# A nanobody against a Burkholderiales thioesterase family protein

The starting nanobody lay with its CDR3 along a strand of the target, a thioesterase family protein from Burkholderiales. All structures and outcomes here were computed, and none was tested experimentally.

Target: MLKLVDDGSPPGPVLFEAVLPVRWGDLDADGHVNNTVMLRYAEEARMQWAAALKLQAEAPDRMPVVAAIACSFHAPVHHPATLRIRVSCSRVGRSSLDLTFAIDALEANAARSCATAYAVWVWVDQATRKSVPIPAPLRALCETPLPA

Starting nanobody: QVQLQESGGGLVQAGGSLRLSCAASGRTLSIYSVGWFRQAPGKEREFVAAISSDGGTTKYVDSVKGRFTISRDNSKNTVYLEMNSLKPEDTAVYYCGAFMSNGGVRSRPSDFRYWGQGTQVTVSS

Predicted structure:
Amino acid sequence: MLKLVDDGSPPGPVLFEAVLPVRWGDLDADGHVNNTVMLRYAEEARMQWAAALKLQAEAPDRMPVVAAIACSFHAPVHHPATLRIRVSCSRVGRSSLDLTFAIDALEANAARSCATAYAVWVWVDQATRKSVPIPAPLRALCETPLPA
Amino acid sequence: QVQLQESGGGLVQAGGSLRLSCAASGRTLSIYSVGWFRQAPGKEREFVAAISSDGGTTKYVDSVKGRFTISRDNSKNTVYLEMNSLKPEDTAVYYCGAFMSNGGVRSRPSDFRYWGQGTQVTVSS
């Protein structure tokens, strides 16, 4: 079940941080970032995280698919701006992860919460498309280890 | 998962130099931003220096600027802190911390997910 977070705070440990620029072409006719582009920033952060973990190479028998997405918008984003997207996991299932993306604008005088995005990331067998367990290294990262 | 181990601490006279190492195993440091922190007895862990995952951005607390240099060597999977002109107030346990990032640096301890065990630095007057 997707869980919308009102305050823009990560619901748990930050697993990955992406810093991404707002591009001129991201703006709509009203002069702010198109709301659907906010979801693409979350996707970019998720895919950079997957690449850093080398998930395709380490689990070639399975692939991730997005089963659900949502976004809560807190403030408009303008150009120029630099975004910080902090990726957290709010729920770890057998075959799925509930991911949360805190999207902040890093402007000259403040970091400002702009949106919170959500995705349900499901792992399926490459050939059969039936659900399979999350890759073990990813599960380990999402289940927060405590210091000894 | 990444595992961090600090080394290079010890006893040194004021004005001396030390080089700390933060060696990583389990994963390459190239996907992590790394910070050095220090903790004196009875005090909170405080920021010293940080370096981005690509090495392109560094940050230092004002009290160490010009004296300390953070660097990384990805071929050795290690981040270094060169400490020169050491003062008694630099005495602390030094910790390295890491978080996975495409290039940002952070300075708050709560931003770092992985930590080493620490290495003692003692600067005698």
């Amino acid at each position: 079940m997707l869980k919308l977070v009102d305050d823009g705070s990560p619901p748990g440990p930050v697993l990955f941080e992406a810093v991404l620029p707002v591009r001129w072409g991201d703006l709509d006719a009203d002069g702010h970032v198109n709301n659907t582009v906010m979801l693409r920033y979350a996707e970019e952060a998720r895919m950079q995280w997957a690449a850093a973990l080398k998930l395709q190479a380490e689990a070639p028998d399975r692939m991730p698919v997005v089963a659900a997405i949502a976004c809560s918008f807190h403030a408009p984003v303008h150009h120029p701006a630099t975004l910080r997207i902090r990726v957290s996991c709010s729920r770890v299932g057998r075959s799925s992860l509930d991911l949360t993306f805190a999207i902040d604008a890093l402007e000259a005088n403040a970091a400002r919460s702009c949106a919170t995005a959500y995705a349900v990331w499901v792992w399926v067998d490459q050939a059969t498309r039936k659900s399979v367990p999350i890759p073990a290294p990813l599960r380990a990262l999402c289940e927060t280890p405590l210091p000894a | 998962q990444v595992q961090l181990q600090e080394s290079g601490g010890g006893l040194v006279q004021a004005g001396g130099s030390l080089r700390l190492s933060c060696a990583a195993s389990g994963r390459t440091l190239s996907i992590y931003s790394v910070g050095w922190f220090r903790q004196a007895p009875g005090k909170e862990r405080e920021f010293v220096a940080a370096i981005s995952s690509d090495g392109g951005t560094t940050k230092y607390v004002d009290s160490v600027k010009g004296r300390f240099t953070i660097s990384r060597d990805n071929s050795k999977n290690t981040v270094y802190l060169e400490m020169n002109s050491l003062k008694p107030e630099d005495t602390a346990v030094y910790y390295c911390g890491a978080f996975m990032s495409n290039g940002g640096v952070r300075s708050r301890p709560s931003d770092f997910r992985y930590w080493g065990q620490g290495t003692q630095v003692t600067v005698s007057s």

Numbering is sequential along each chain, with no antibody scheme. The binder's M100 and N102 made backbone hydrogen bonds with target E17, which also contacted binder F99, S101 and R106. In CDR1, I31 rested on the target's helical A52, while CDR3's R113 reached the backbone of target L141. Each design was made from the best one so far, the template, and compared with it.

## The edges of the interface

The first design changed I to S at position 31, R to K at 108 and D to E at 111. Predicted affinity went up. S31 still met target A52, now joined by binder M100. R108 had sat near target R84 and R86, whereas K108 made no steady contact, perhaps easing repulsion. Position 111 stayed clear of the target. This became the template.

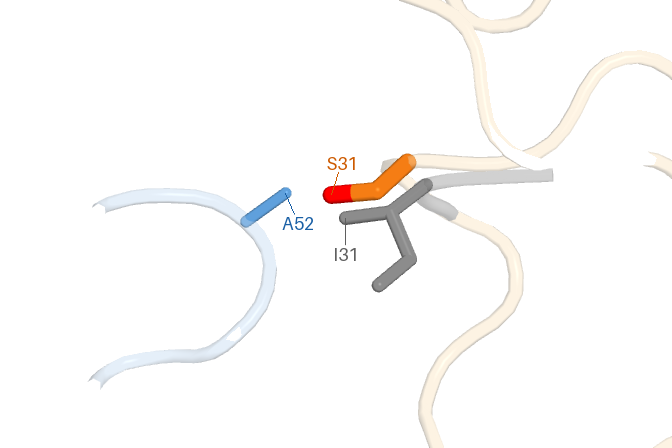
I to S at 31 beside target A52, with the old side chain gray, the new one orange and target residues blue. Here and below, any dashes link polar atoms that lie close in one sampled model; the text follows the consensus of the predictions, so the two can differ.

With F to L at 99, R to N at 106 and R to I at 113, modelled association seemed to hold. L99 shifted from target E17 to V14, and N106 replaced the salt bridge to E17 with a hydrogen bond. I113 traded backbone hydrogen bonds at target L141 and T144 for packing against P13 and L15, possibly an even exchange. The template stayed.

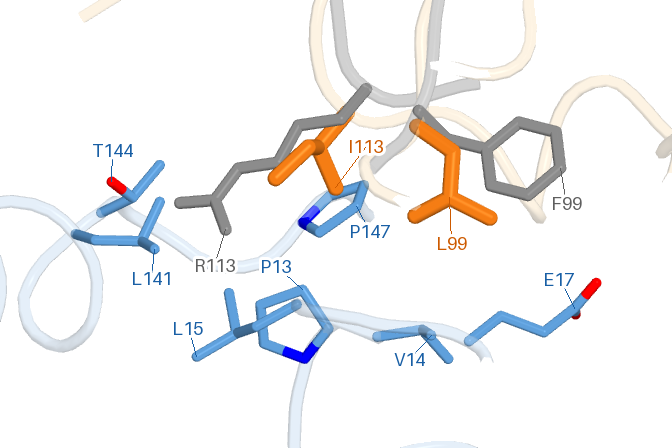
R to I at 113 and F to L at 99, with target P13, V14, L15, E17, L141 and T144.

## CDR3 along the target strand, with CDR1 alongside

When S to D at 31, M to F at 100 and N to L at 102 were introduced, predicted binding was greatly weakened. No reliable pose emerged. In the template, M100 lay against target F16, A52 and L53, and N102 hydrogen-bonded to Q48 and the V19 backbone. Leucine has no polar side chain to do that, though any of the three mutations could have contributed.

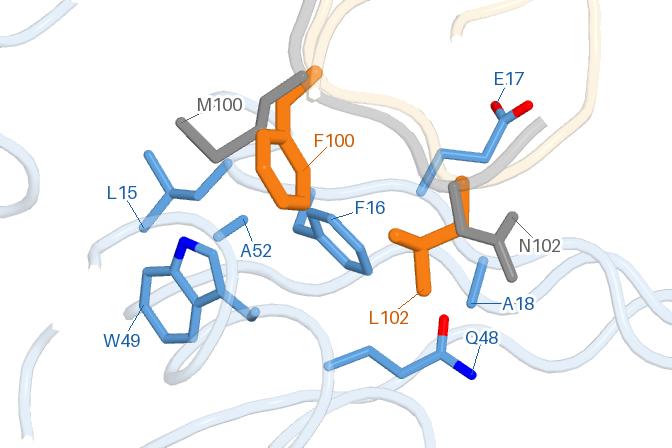
M to F at 100 and N to L at 102, laid onto the template's pose, with target F16, E17, Q48 and A52.

Changing R to L at 27 in CDR1, S to V at 31 and S to W at 101 badly hurt predicted binding. The nanobody could not be placed with confidence. R27 had only grazed target A52 and L53, but S101 had hydrogen-bonded to the E17 backbone, where an indole might not fit.

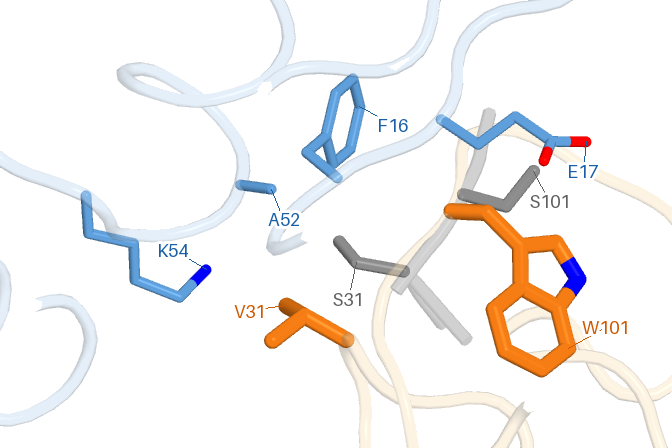
S to W at 101 and S to V at 31, near target F16, E17 and A52.

Following S to G at 101, G to T at 104 and R to K at 113, computed affinity decreased. G101 lost the hydrogen bond to the target's E17 backbone, and K113 kept the L146 contact without arginine's hydrogen bonds. T104 gained contacts with E17 and V19, apparently too little compensation, while binder N102 left A18 and bonded to V19 through its backbone instead.

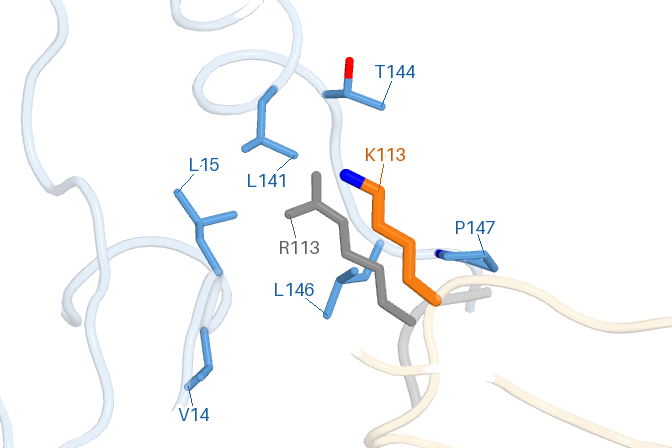
R to K at 113, with target L141, T144 and L146.

For R to Y at 27, S to K at 101 and G to F at 104, predicted affinity fell steeply. There was no dependable pose. S101 and G104 had both lain by target E17, so larger side chains may have crowded the strand.

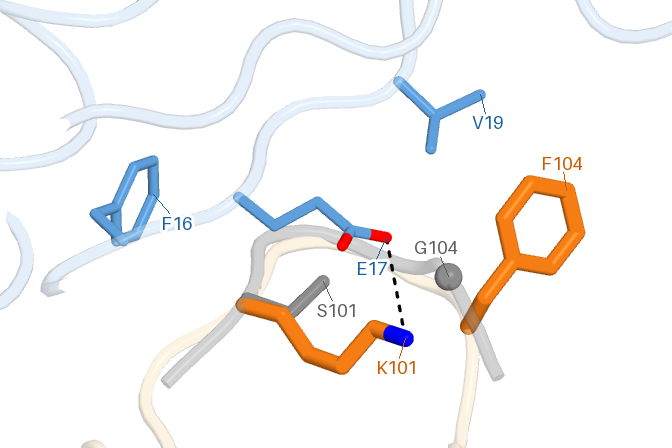
S to K at 101 and G to F at 104, beside target F16, E17 and V19.

With R to K at 27 and G to A at 103, modelled association appeared unchanged. K27 brushed target L53 and E58, remaining as peripheral as the arginine, and the new methyl at 103 just reached V19. The template was kept.

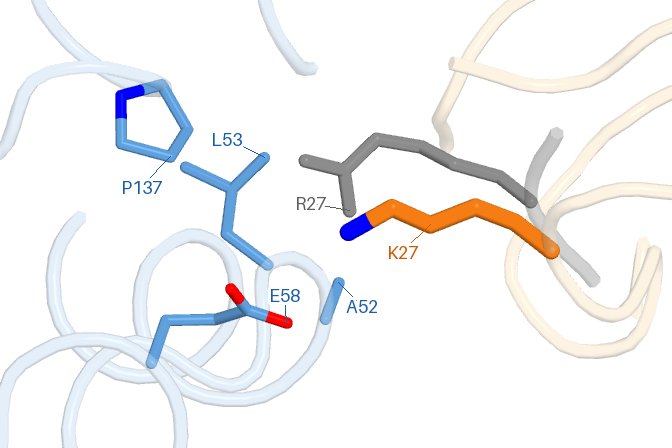
R to K at 27, near target A52, L53 and E58.

When F to L at 99 came with G to E at 103, predicted binding was much weaker. No convincing pose was found. F99 had rested on target E17, but leucine there had been tolerated earlier, so suspicion fell on E103. G103 had made no steady contact; a glutamate might have strained the loop or repelled E17.

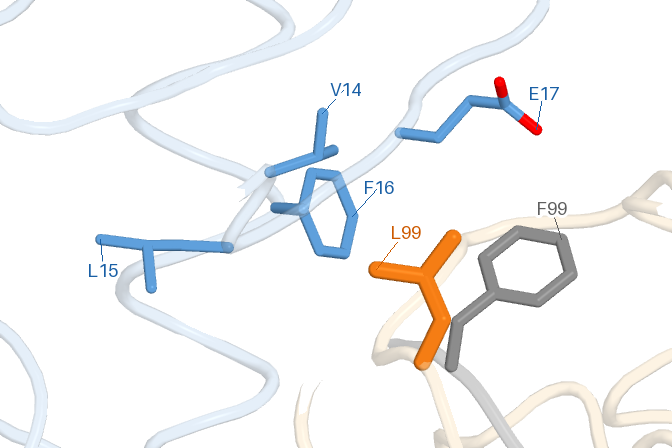
F to L at 99, with target V14, L15, F16 and E17.

Changing S to A at 31, S to T at 101 and R to S at 106 was neutral for predicted binding. A31 still met target A52, and T101, also small and hydroxyl-bearing, preserved the bond to the E17 backbone. S106 gave up the E17 salt bridge, while binder E111 gained one with target R86. The template stood.

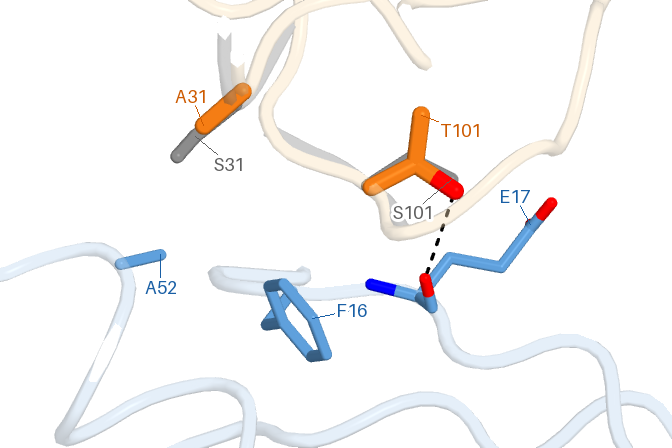
S to T at 101 and S to A at 31, with target F16, E17 and A52.

After S to M at 101 and N to H at 102, computed affinity dropped sharply. The pose became uncertain. Methionine lacked serine's hydroxyl, and a histidine ring probably could not reproduce the amide's fit between target V19 and Q48.

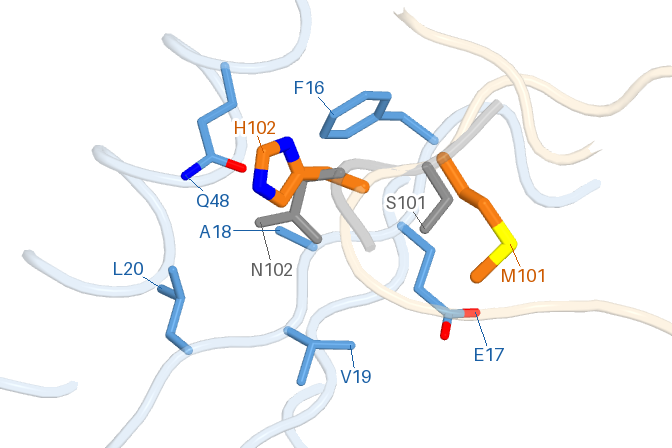
N to H at 102 and S to M at 101, with target E17, A18, V19 and Q48.

Predicted affinity for R to Y at 27, F to T at 99 and N to L at 102 went far down. No trustworthy placement remained. Leucine again removed the amide serving target V19 and Q48, and threonine offered E17 much less surface than phenylalanine had.

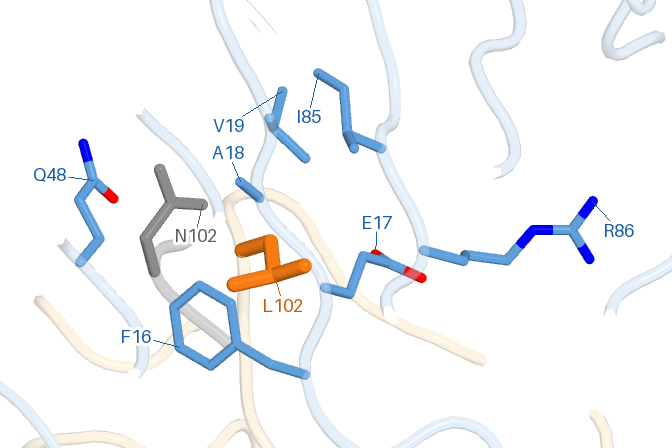
N to L at 102, laid onto the template's pose, with target E17, A18, V19 and Q48.

With M to L at 100, S to W at 101 and R to F at 113, modelled association seemed to deteriorate severely. No pose could be trusted. Branched leucine might have fitted target F16 and L53 less well than methionine, but the hydrogen-bonding side chains at 101 and 113 were gone too.

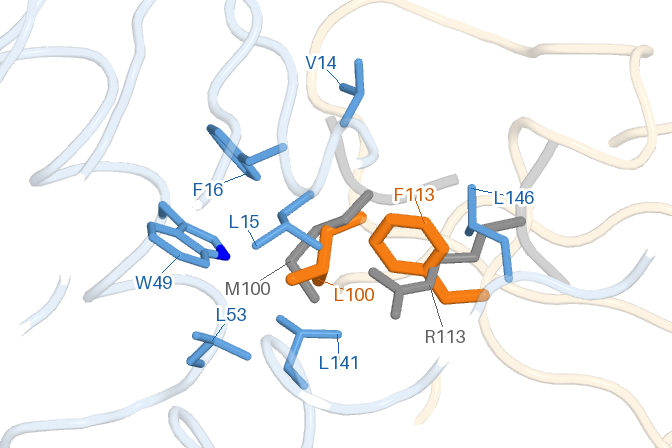
R to F at 113 and M to L at 100, with target F16, L53, L141 and L146.

When S to I at 31, N to S at 102 and V to P at 105 were introduced, predicted binding weakened greatly. The model settled on no clear pose. I31 had been accommodated at the start. Serine may have been too short to span target V19 and Q48, or proline may have distorted CDR3 at a position without steady contacts.

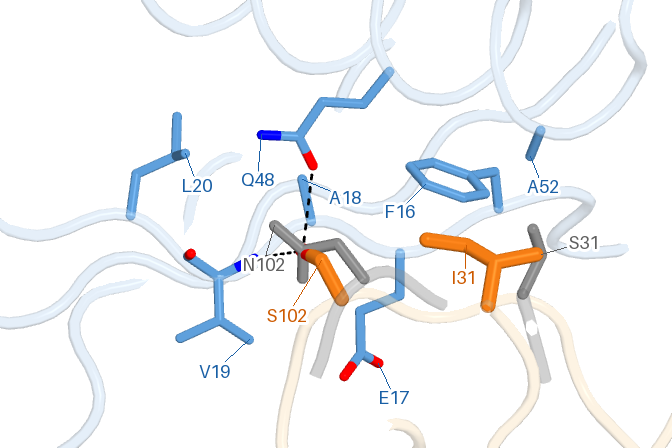
N to S at 102 and S to I at 31, with target V19, Q48 and A52.

Changing N to K at 102 and R to S at 113 hurt predicted binding heavily. The placement was again unreliable. Lysine could not both donate and accept hydrogen bonds as the amide could, and serine was probably too short to reach target L141 and T144.

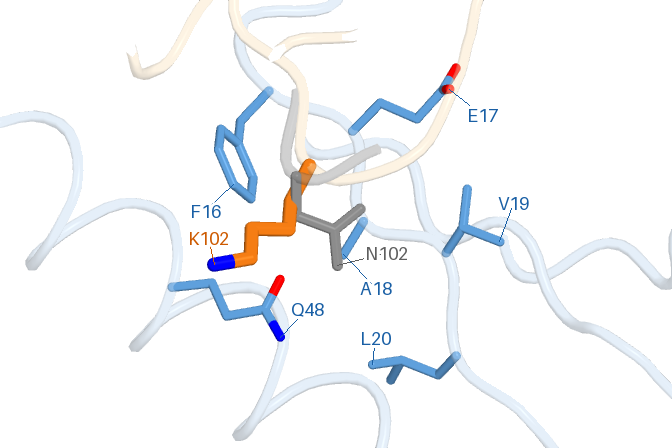
N to K at 102, with target E17, A18, V19 and Q48.

## The flanks near target R86, L53 and L146

Following S to A at 33 in CDR1, G to A at 103 and R to E at 106, computed affinity increased. E106 formed a salt bridge with target R86 in place of arginine's with E17, and binder S101 gained a further hydrogen bond to E17, although R113 lost its bond to L141. Position 33 stayed out of contact, and A103 only grazed V19. The charge reversal was a plausible cause, though untested alone. This became the template.

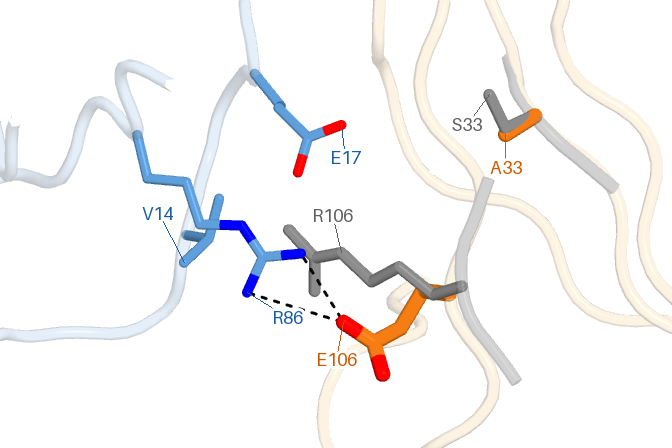
R to E at 106 and S to A at 33, with target V14, E17 and R86.

For R to K at 27 and S to A at 110, predicted affinity went up. In the new template, R27 had bonded to target E58 and the L53 backbone, yet K27 held no steady contact. A110 skimmed L146 as serine had, and binder F99 gained packing on V14. The contacts did not readily explain the gain. Both mutations were carried forward.

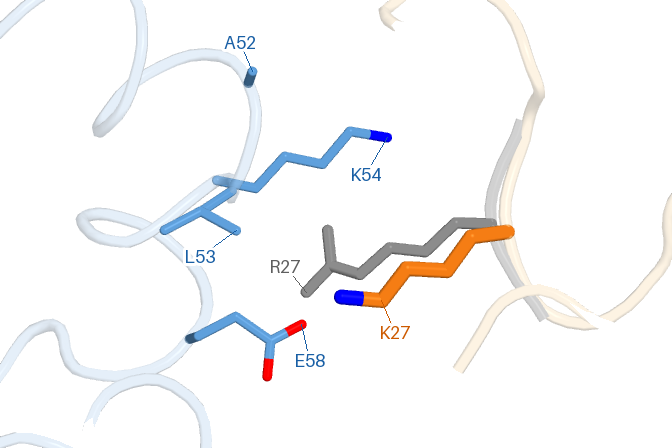
R to K at 27, with target A52, L53, K54 and E58.

With F to I at 99, A to R at 110 and R to L at 113, modelled association seemed to deteriorate markedly. I99 left target E17 for L15, R110 lost touch with L146, and L113 lay against P13 and T144 without the backbone hydrogen bond. Binder E106 reached target R84 but also pressed against the like-charged E17. Since similar substitutions at 99 and 113 had been tolerated, this repulsion may have mattered.

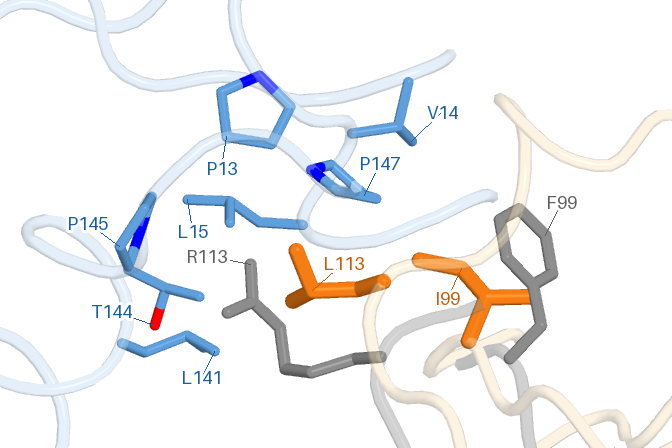
R to L at 113 and F to I at 99, with target P13, V14, L15, L141 and T144.

## What the target wants

The best design carried K27, S31, A33, A103, E106, K108, A110 and E111. It had a confidently modelled interface and far better predicted binding than the start.

Final nanobody: QVQLQESGGGLVQAGGSLRLSCAASGKTLSSYAVGWFRQAPGKEREFVAAISSDGGTTKYVDSVKGRFTISRDNSKNTVYLEMNSLKPEDTAVYYCGAFMSNAGVESKPAEFRYWGQGTQVTVSS

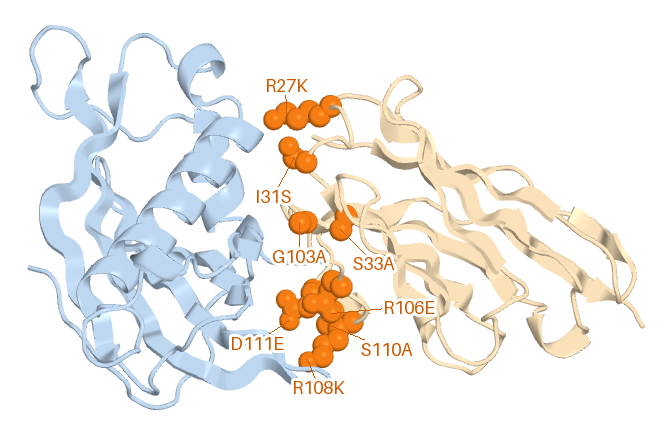
The final complex, with the target pale blue, the binder pale orange and side chains that differ from the start as orange spheres.

The predictions favored a CDR3 whose positions 100 to 102 followed the target strand around E17. That meant methionine at 100 against target F16, A52 and L53, a small hydroxyl side chain at 101, and asparagine at 102 for V19 and Q48. Around this core they favored phenylalanine at 99 over V14 and E17, glutamate at 106 facing R86, and arginine at 113 by L141, T144 and L146, although all three positions tolerated some substitution.

They disfavored bulk at 101, replacement of M100 or N102, and probably glutamate at 103 or any acid pressed against target E17. Because mutations always came in groups, these preferences remained inferences from predicted patterns.